# Substitutions in an antibody Fv modelled against a restriction endonuclease

Target, a restriction endonuclease: MLQTTEAGSIKLTNIIDDQRMSSLYEHFALEYYRRHFPELNATPSSVPWDIDDGFTEFLPAMKTDITLCLGERVLIIDTKYYGSTMQTNPFFNSRTVHSGNLYQVYSYVKNKDKSHSGLVSGMLLYAKTDEEITPNTTYHMGGNTITVKTPDLNCEFMEISQQLNGIVEENFA

Starting antibody Fv: VH: QVQLQQSGGGSVKPGGSLKLSCSASGFKIKENWMSWVRQTPEKRLEWVASMQKDGEINYPDTVKGRFTISRDTVKNIVYLQMSSLRSEDTAMYYCVRRVVITSYWGQGTTVTVSS VL: DVLLTQTPLSLPVSLGEQASISCRSSQSLPEDDVGYSYEWYLQKPGQSPKLLIYKILFRSSGVPDRFSGSGSGTDFTLKISRVEAEDLGIYYCFQNINNLFTFGGGTKLEIK

The site was largely helical, comprising target Y32, R35, H36, P38, E39 and L40 in one stretch and M158, S161, Q162, N165, V168 and E169 in another. Strand residue L70 and loop residues F37, G71, E72, F172 and A173 completed it. Binder residues are marked heavy or light, and numbering is sequential along each chain.

In the starting design, heavy V99, V100 and I101 of CDR-H3 lay against target F37, L70, V168, E169 and A173, while light CDR-L2 spanned both helical stretches. A script chose the substitutions, and each candidate was built on the running best and compared with it. All structures and outcomes here are predictions, with no affinity measurements behind them.

## 1. Light F58Y and R59Y

In CDR-L2, light F58 had packed against target H36, M158 and S161, and the backbone of light R59 had hydrogen-bonded to target Q162. Replacing both with tyrosine was computed to be strongly unfavorable. The model gave no reliable placement for the binder. An added hydroxyl may have fitted poorly at light position 58, but its effect could not be separated from the loss of arginine.

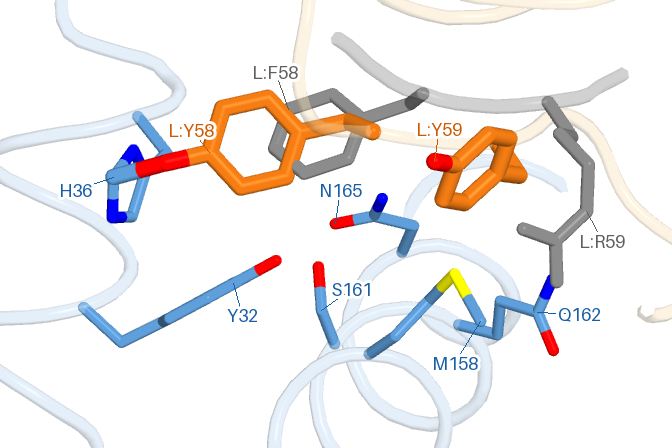
Light F58Y and R59Y, with old side chains in gray, new ones in orange, and target Y32, H36, M158, S161, Q162 and N165 in blue. Each close-up shows one of several predicted models, with close polar atoms joined by dashes; the discussion ignores those that don't recur across predictions.

## 2. Light L57Y and F58D

Light L57, which had grazed target M158, became tyrosine, and light F58, seated against target H36, M158 and S161, became aspartate. The candidate scored far below the running best, and its binding mode was uncertain. A short carboxylate would probably be costly to bury in place of a phenyl ring, although the tyrosine may also have contributed.

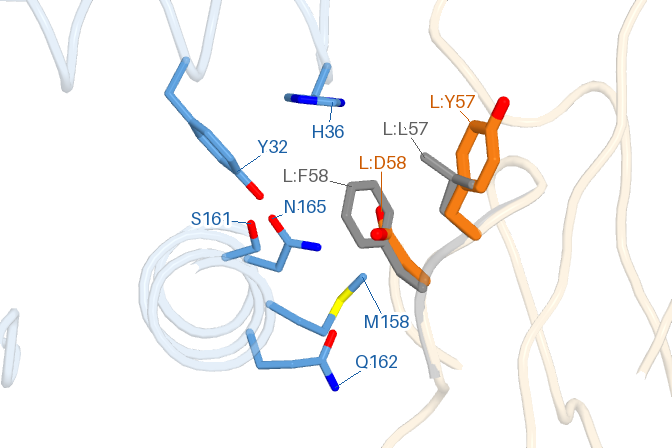
Light L57Y and F58D, superimposed on the earlier design's pose, near target H36, M158 and S161.

## 3. Light S60K

Lysine replaced light S60, a CDR-L2 residue without persistent target contact. This substitution was expected to enhance affinity and was carried forward in the new running best. Light K60 lay along target E169 and formed a salt bridge with it, suggesting that length and positive charge let it engage a carboxylate that serine had missed. Heavy R97 also gained a hydrogen bond to the backbone of target A173, and light Y54 packed against target N165.

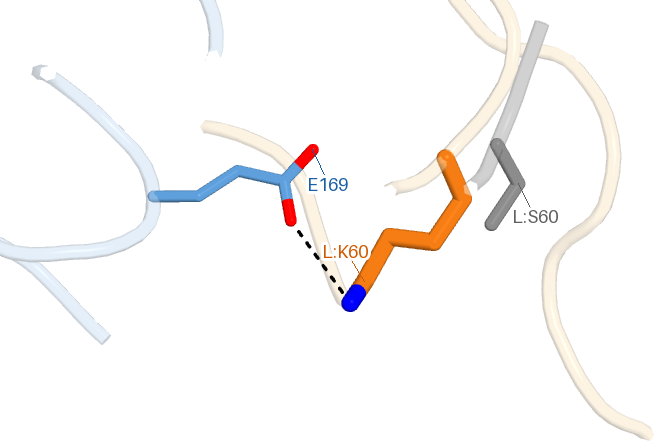
Light S60K with target E169.

## 4. Heavy Y104R and light F58L

Heavy Y104 in CDR-H3 had only brushed target A173, whereas light F58 had rested on target H36, M158 and S161. With arginine and leucine in their respective places, the candidate was much less likely to bind than the running best, by the model. No dependable complex emerged. Leucine is hydrophobic but may have lacked the flat surface this patch suits; the new heavy-chain charge was another possible cause.

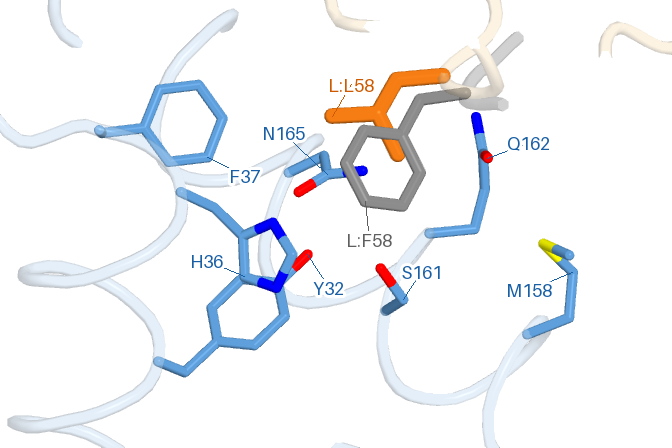
Light F58L among target residues including H36, F37, M158 and S161.

## 5. Heavy E31Q and light K55R

Heavy E31 in CDR-H1 had sat near the like charge of target E72. Light K55 in CDR-L2 had packed against target H36 and F37, hydrogen-bonded to the H36 backbone and formed a salt bridge with target E39. Changing them to glutamine and arginine was computed to be neutral, and neither was kept.

Heavy Q31 skimmed target E72. Light R55 retained the hydrogen bond and F37 contact but lacked the salt bridge. Heavy Y104 gained packing on target A173, while heavy V100 lost it on target E39 and L70, as did heavy I101 on target E169. Relief of charge repulsion may have offset these losses.

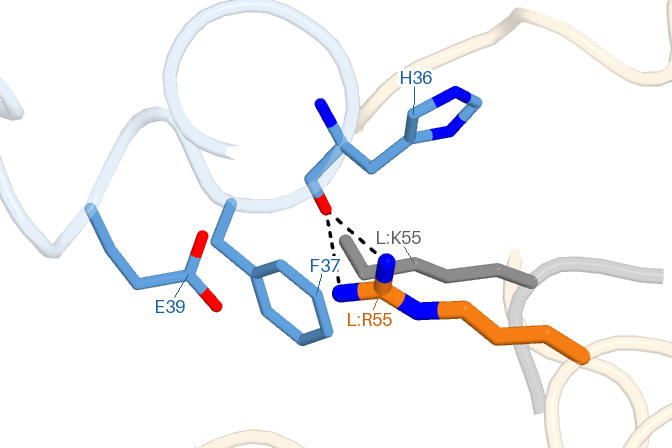
Light K55R with target H36, F37 and E39.

## 6. Light R59N and S61D

The backbones of light R59 and S61 in CDR-L2 had hydrogen-bonded to target Q162 and E169, respectively. Introducing asparagine and aspartate was expected to reduce affinity sharply. The binder could no longer be placed with confidence. Repulsion between light D61 and target E169 was a plausible cause, though the two substitutions were not tested separately.

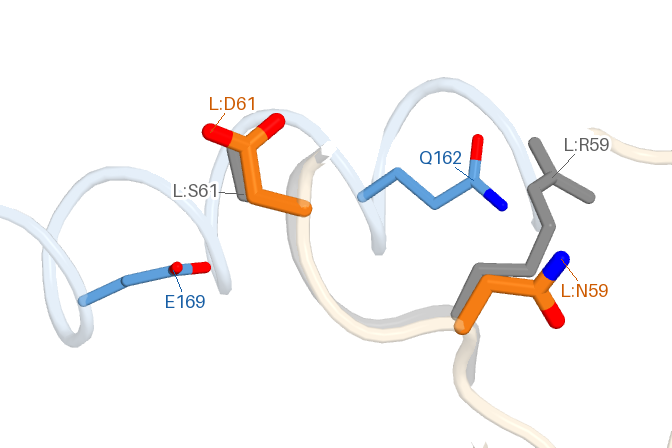
Light R59N and S61D with target Q162 and E169.

## 7. Heavy K30S and light K60S

Serine replaced both heavy K30, which had made no lasting target contact from CDR-H1, and light K60, the salt-bridge partner of target E169. The candidate scored below the running best. Neither serine engaged the target, heavy R97 lost its bond to target A173, and light Y54 lost packing on target F37 and N165. Because this largely mirrored candidate 3, the light-chain reversion was the likelier cause.

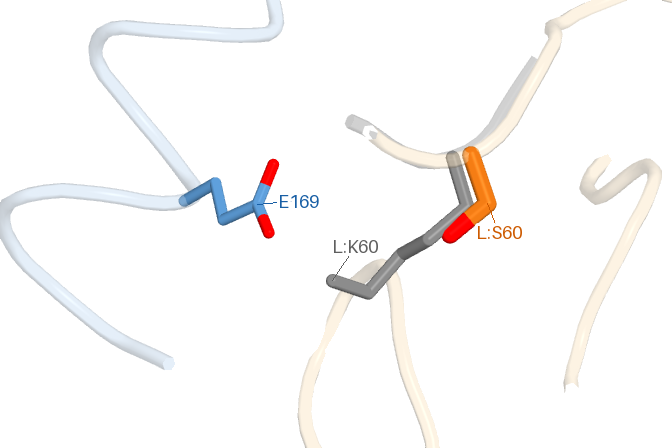
Light K60S with target E169.

## 8. Light R59V

Light R59, whose backbone had bonded to target Q162, was changed to valine. This single substitution was computed to be unfavorable. Light V59 made only glancing contact with Q162, and the bond from heavy R97 to target A173 disappeared. The side chain may have influenced loop conformation, which would explain how replacing it disrupted a main-chain interaction.

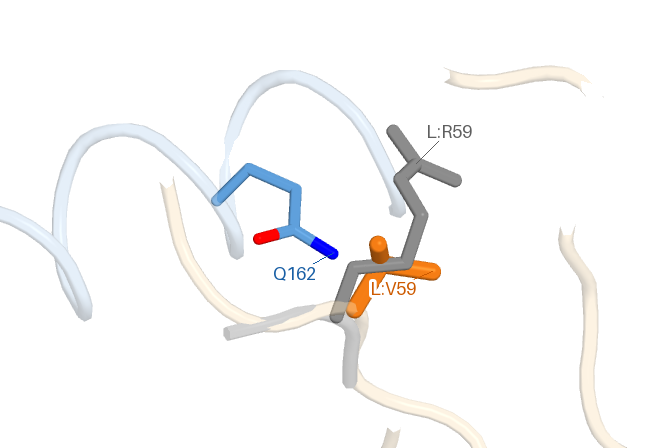
Light R59V with target Q162.

## 9. Heavy V99I and light S61Y

Heavy V99 had packed against target A173, and light S61 had bonded through its backbone to target E169. Enlarging them to isoleucine and tyrosine gave a candidate that scored far below the running best. Both contacts survived, but heavy R97 lost its bond to target A173, heavy V100 its packing on target V168, and light K60 its packing on target E169. Extra bulk at either position may have displaced these neighbors.

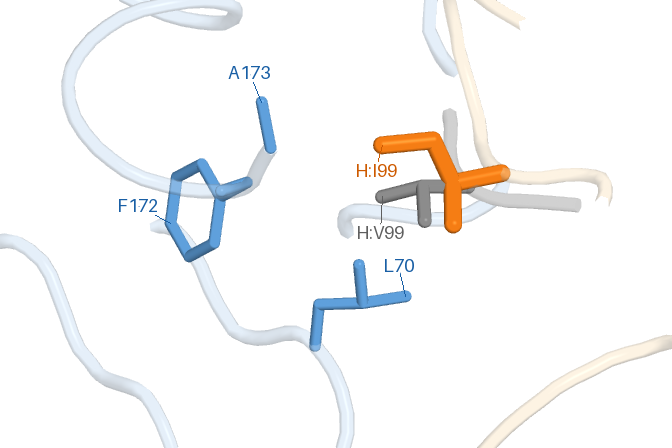
Heavy V99I with target L70, F172 and A173.

## 10. Light Y38F and N96R

Neither light Y38 in CDR-L1 nor light N96 in CDR-L3 had contacted the target consistently. With phenylalanine and arginine there, the candidate was more likely to bind, by the model, and became the running best. The new residues also lacked steady contacts, while light Y54 lost packing on target F37 and light K55 lost its salt bridge with target E39. The contacts did not explain the gain, and neither substitution could be credited alone.

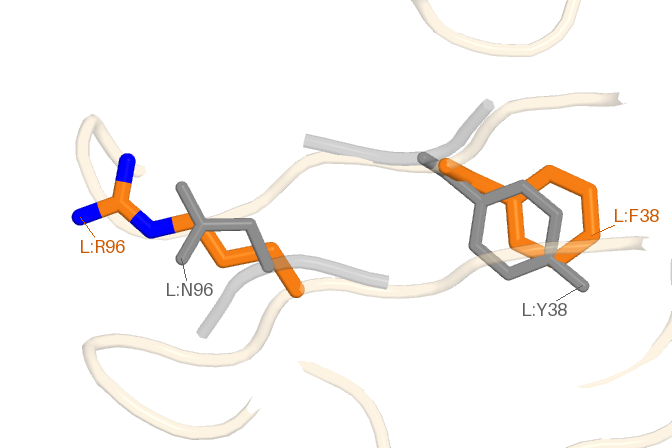
Light Y38F and N96R, with no target residue near enough to draw.

## 11. Light V34I

Light V34 in CDR-L1, which had leaned on target P38, became isoleucine. The candidate scored about level with the running best, so valine was retained. Light I34 packed against the same proline, suggesting that either branched hydrophobic side chain could serve.

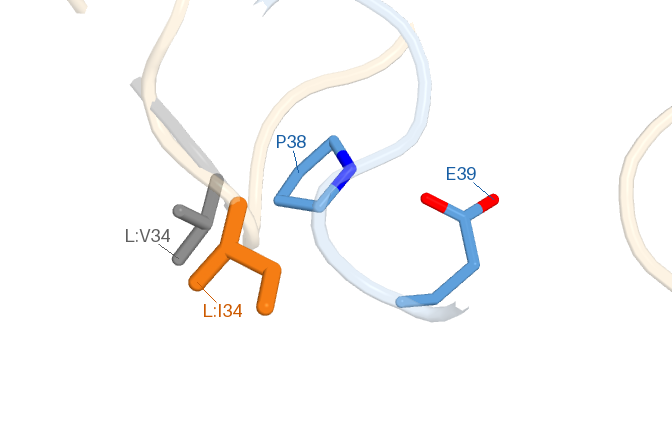
Light V34I with target P38 and E39.

## 12. Heavy T102M and light R59S

Heavy T102 in CDR-H3 had lightly touched target E169 and A173, and light R59 had held its backbone bond to target Q162. Substituting methionine and serine was expected to reduce affinity. Heavy M102 packed against E169 and A173, and light K55 regained its salt bridge with target E39, but light S59 only grazed Q162. Loss of that hydrogen bond, also seen with valine, may have outweighed the added contacts.

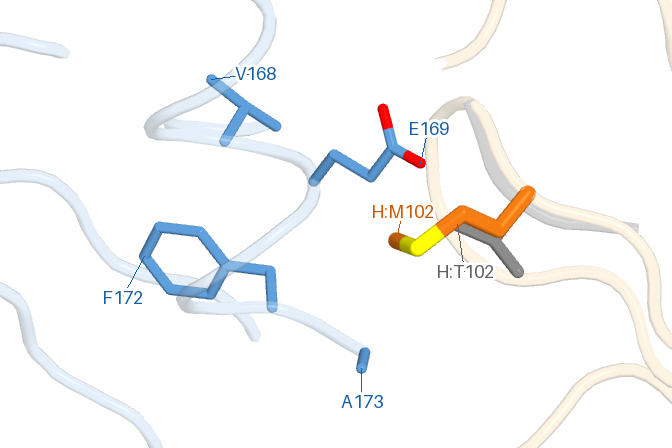
Heavy T102M with target V168, E169, F172 and A173.

## 13. Light D32N

Light D32 in CDR-L1, in marginal contact with target R35, was changed to its uncharged amide. Predicted affinity was essentially unchanged, and the running best stood. Light N32 had no persistent target contact, so the original pairing of opposite charges had probably contributed little.

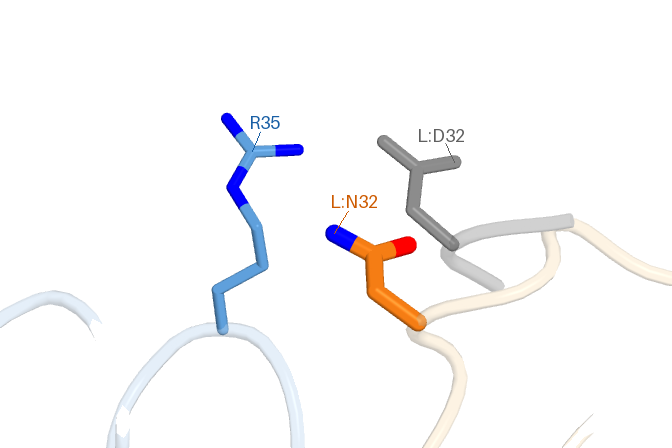
Light D32N with target R35.

## 14. Light D33N

The adjacent light D33, which had not steadily engaged the target, likewise became asparagine. The substitution was computed to be neutral and was not adopted. Light N33 also stayed off the interface, consistent with a minor role for charge here.

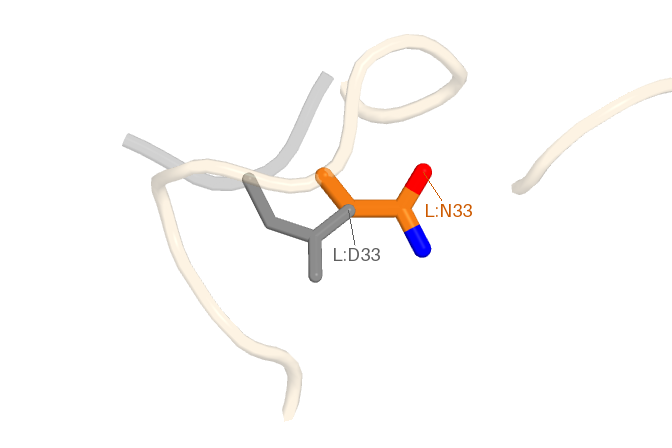
Light D33N, with no target residue close enough to show.

## 15. Light K55Q

Glutamine replaced light K55, which had packed against target F37 and bonded to the backbone of target H36. The candidate was about as likely to bind as the running best, by the model, and lysine stayed. Light Q55 kept the backbone bond and exchanged the F37 packing for further hydrogen bonding to H36. As with arginine earlier, donating a hydrogen bond seemed to matter more than forming a salt bridge.

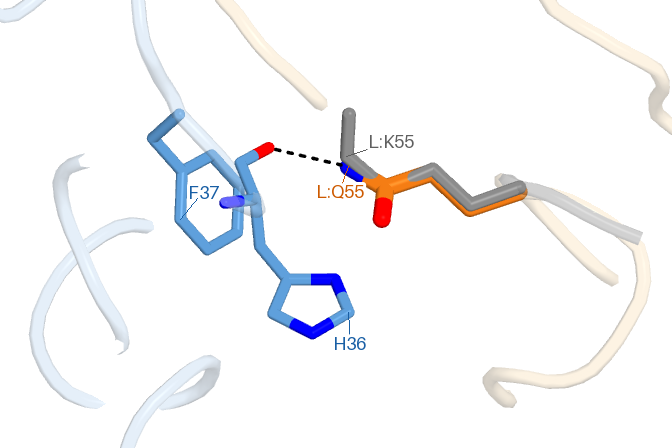
Light K55Q with target H36 and F37.

## 16. Heavy K28R and light F58R

Heavy K28 in CDR-H1 had formed a salt bridge with target E72, and light F58 had covered target H36, M158 and S161. Arginine at both positions was computed to be strongly unfavorable, and no trustworthy binding mode was found. Since the heavy substitution conserved charge, trading the phenyl ring for a charged group was the more probable cause, although it was not isolated.

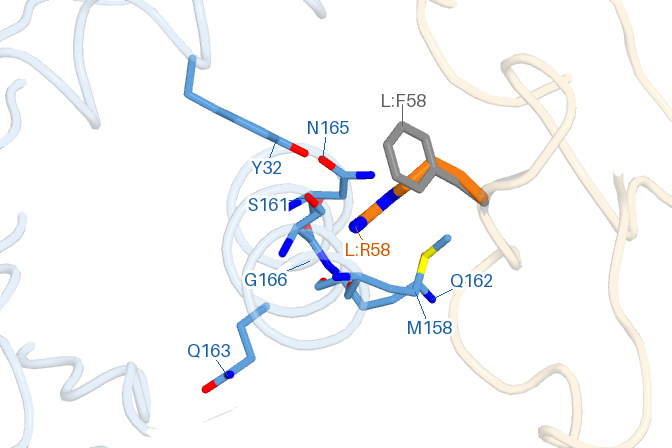
Light F58R, superimposed on the earlier design's pose, near target Y32, M158, S161, Q162 and N165.

## The final design and what the predictions favored

The best design overall was candidate 10: VH: QVQLQQSGGGSVKPGGSLKLSCSASGFKIKENWMSWVRQTPEKRLEWVASMQKDGEINYPDTVKGRFTISRDTVKNIVYLQMSSLRSEDTAMYYCVRRVVITSYWGQGTTVTVSS VL: DVLLTQTPLSLPVSLGEQASISCRSSQSLPEDDVGYSFEWYLQKPGQSPKLLIYKILFRKSGVPDRFSGSGSGTDFTLKISRVEAEDLGIYYCFQRINNLFTFGGGTKLEIK

It carried light Y38F, S60K and N96R, scored far above the starting design, and had a confidently predicted interface.

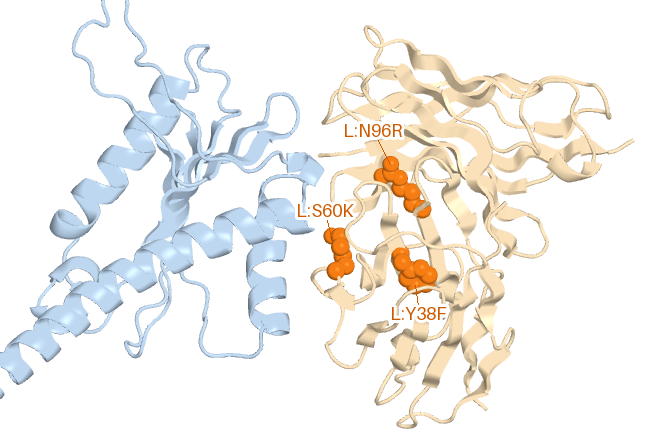
The whole final complex, with the target in pale blue, the binder in pale orange, and side chains that differ from the start as orange spheres.

The predictions favored an interface built around CDR-L2. Light F58 covered target H36, M158 and S161, and every candidate that replaced it scored far lower, although each carried a second substitution. Lysine was preferred over serine at light position 60, where it paired with target E169. Light R59 and the small light S61 supported backbone bonds to target Q162 and E169, while light Y54 and L57 met target N165 and M158. Light position 55 accepted lysine, arginine or glutamine, all long hydrogen-bond donors that reached the backbone of target H36.

On the heavy chain, hydrophobic V99, V100, I101 and Y104 covered the surface around target F37, V168 and A173, and heavy K28 paired with target E72. Light F38 and R96 were favored together for reasons the contacts did not reveal, whereas conservative changes at light positions 32 to 34 made little difference.

The predictions argued against shortening light R59 or K60 and, with less certainty about individual causes, against replacing light F58 or placing an acidic or bulky residue at light position 61. They favored keeping the phenyl ring and backbone bonds of CDR-L2 intact, with a long, positively charged side chain beside target E169.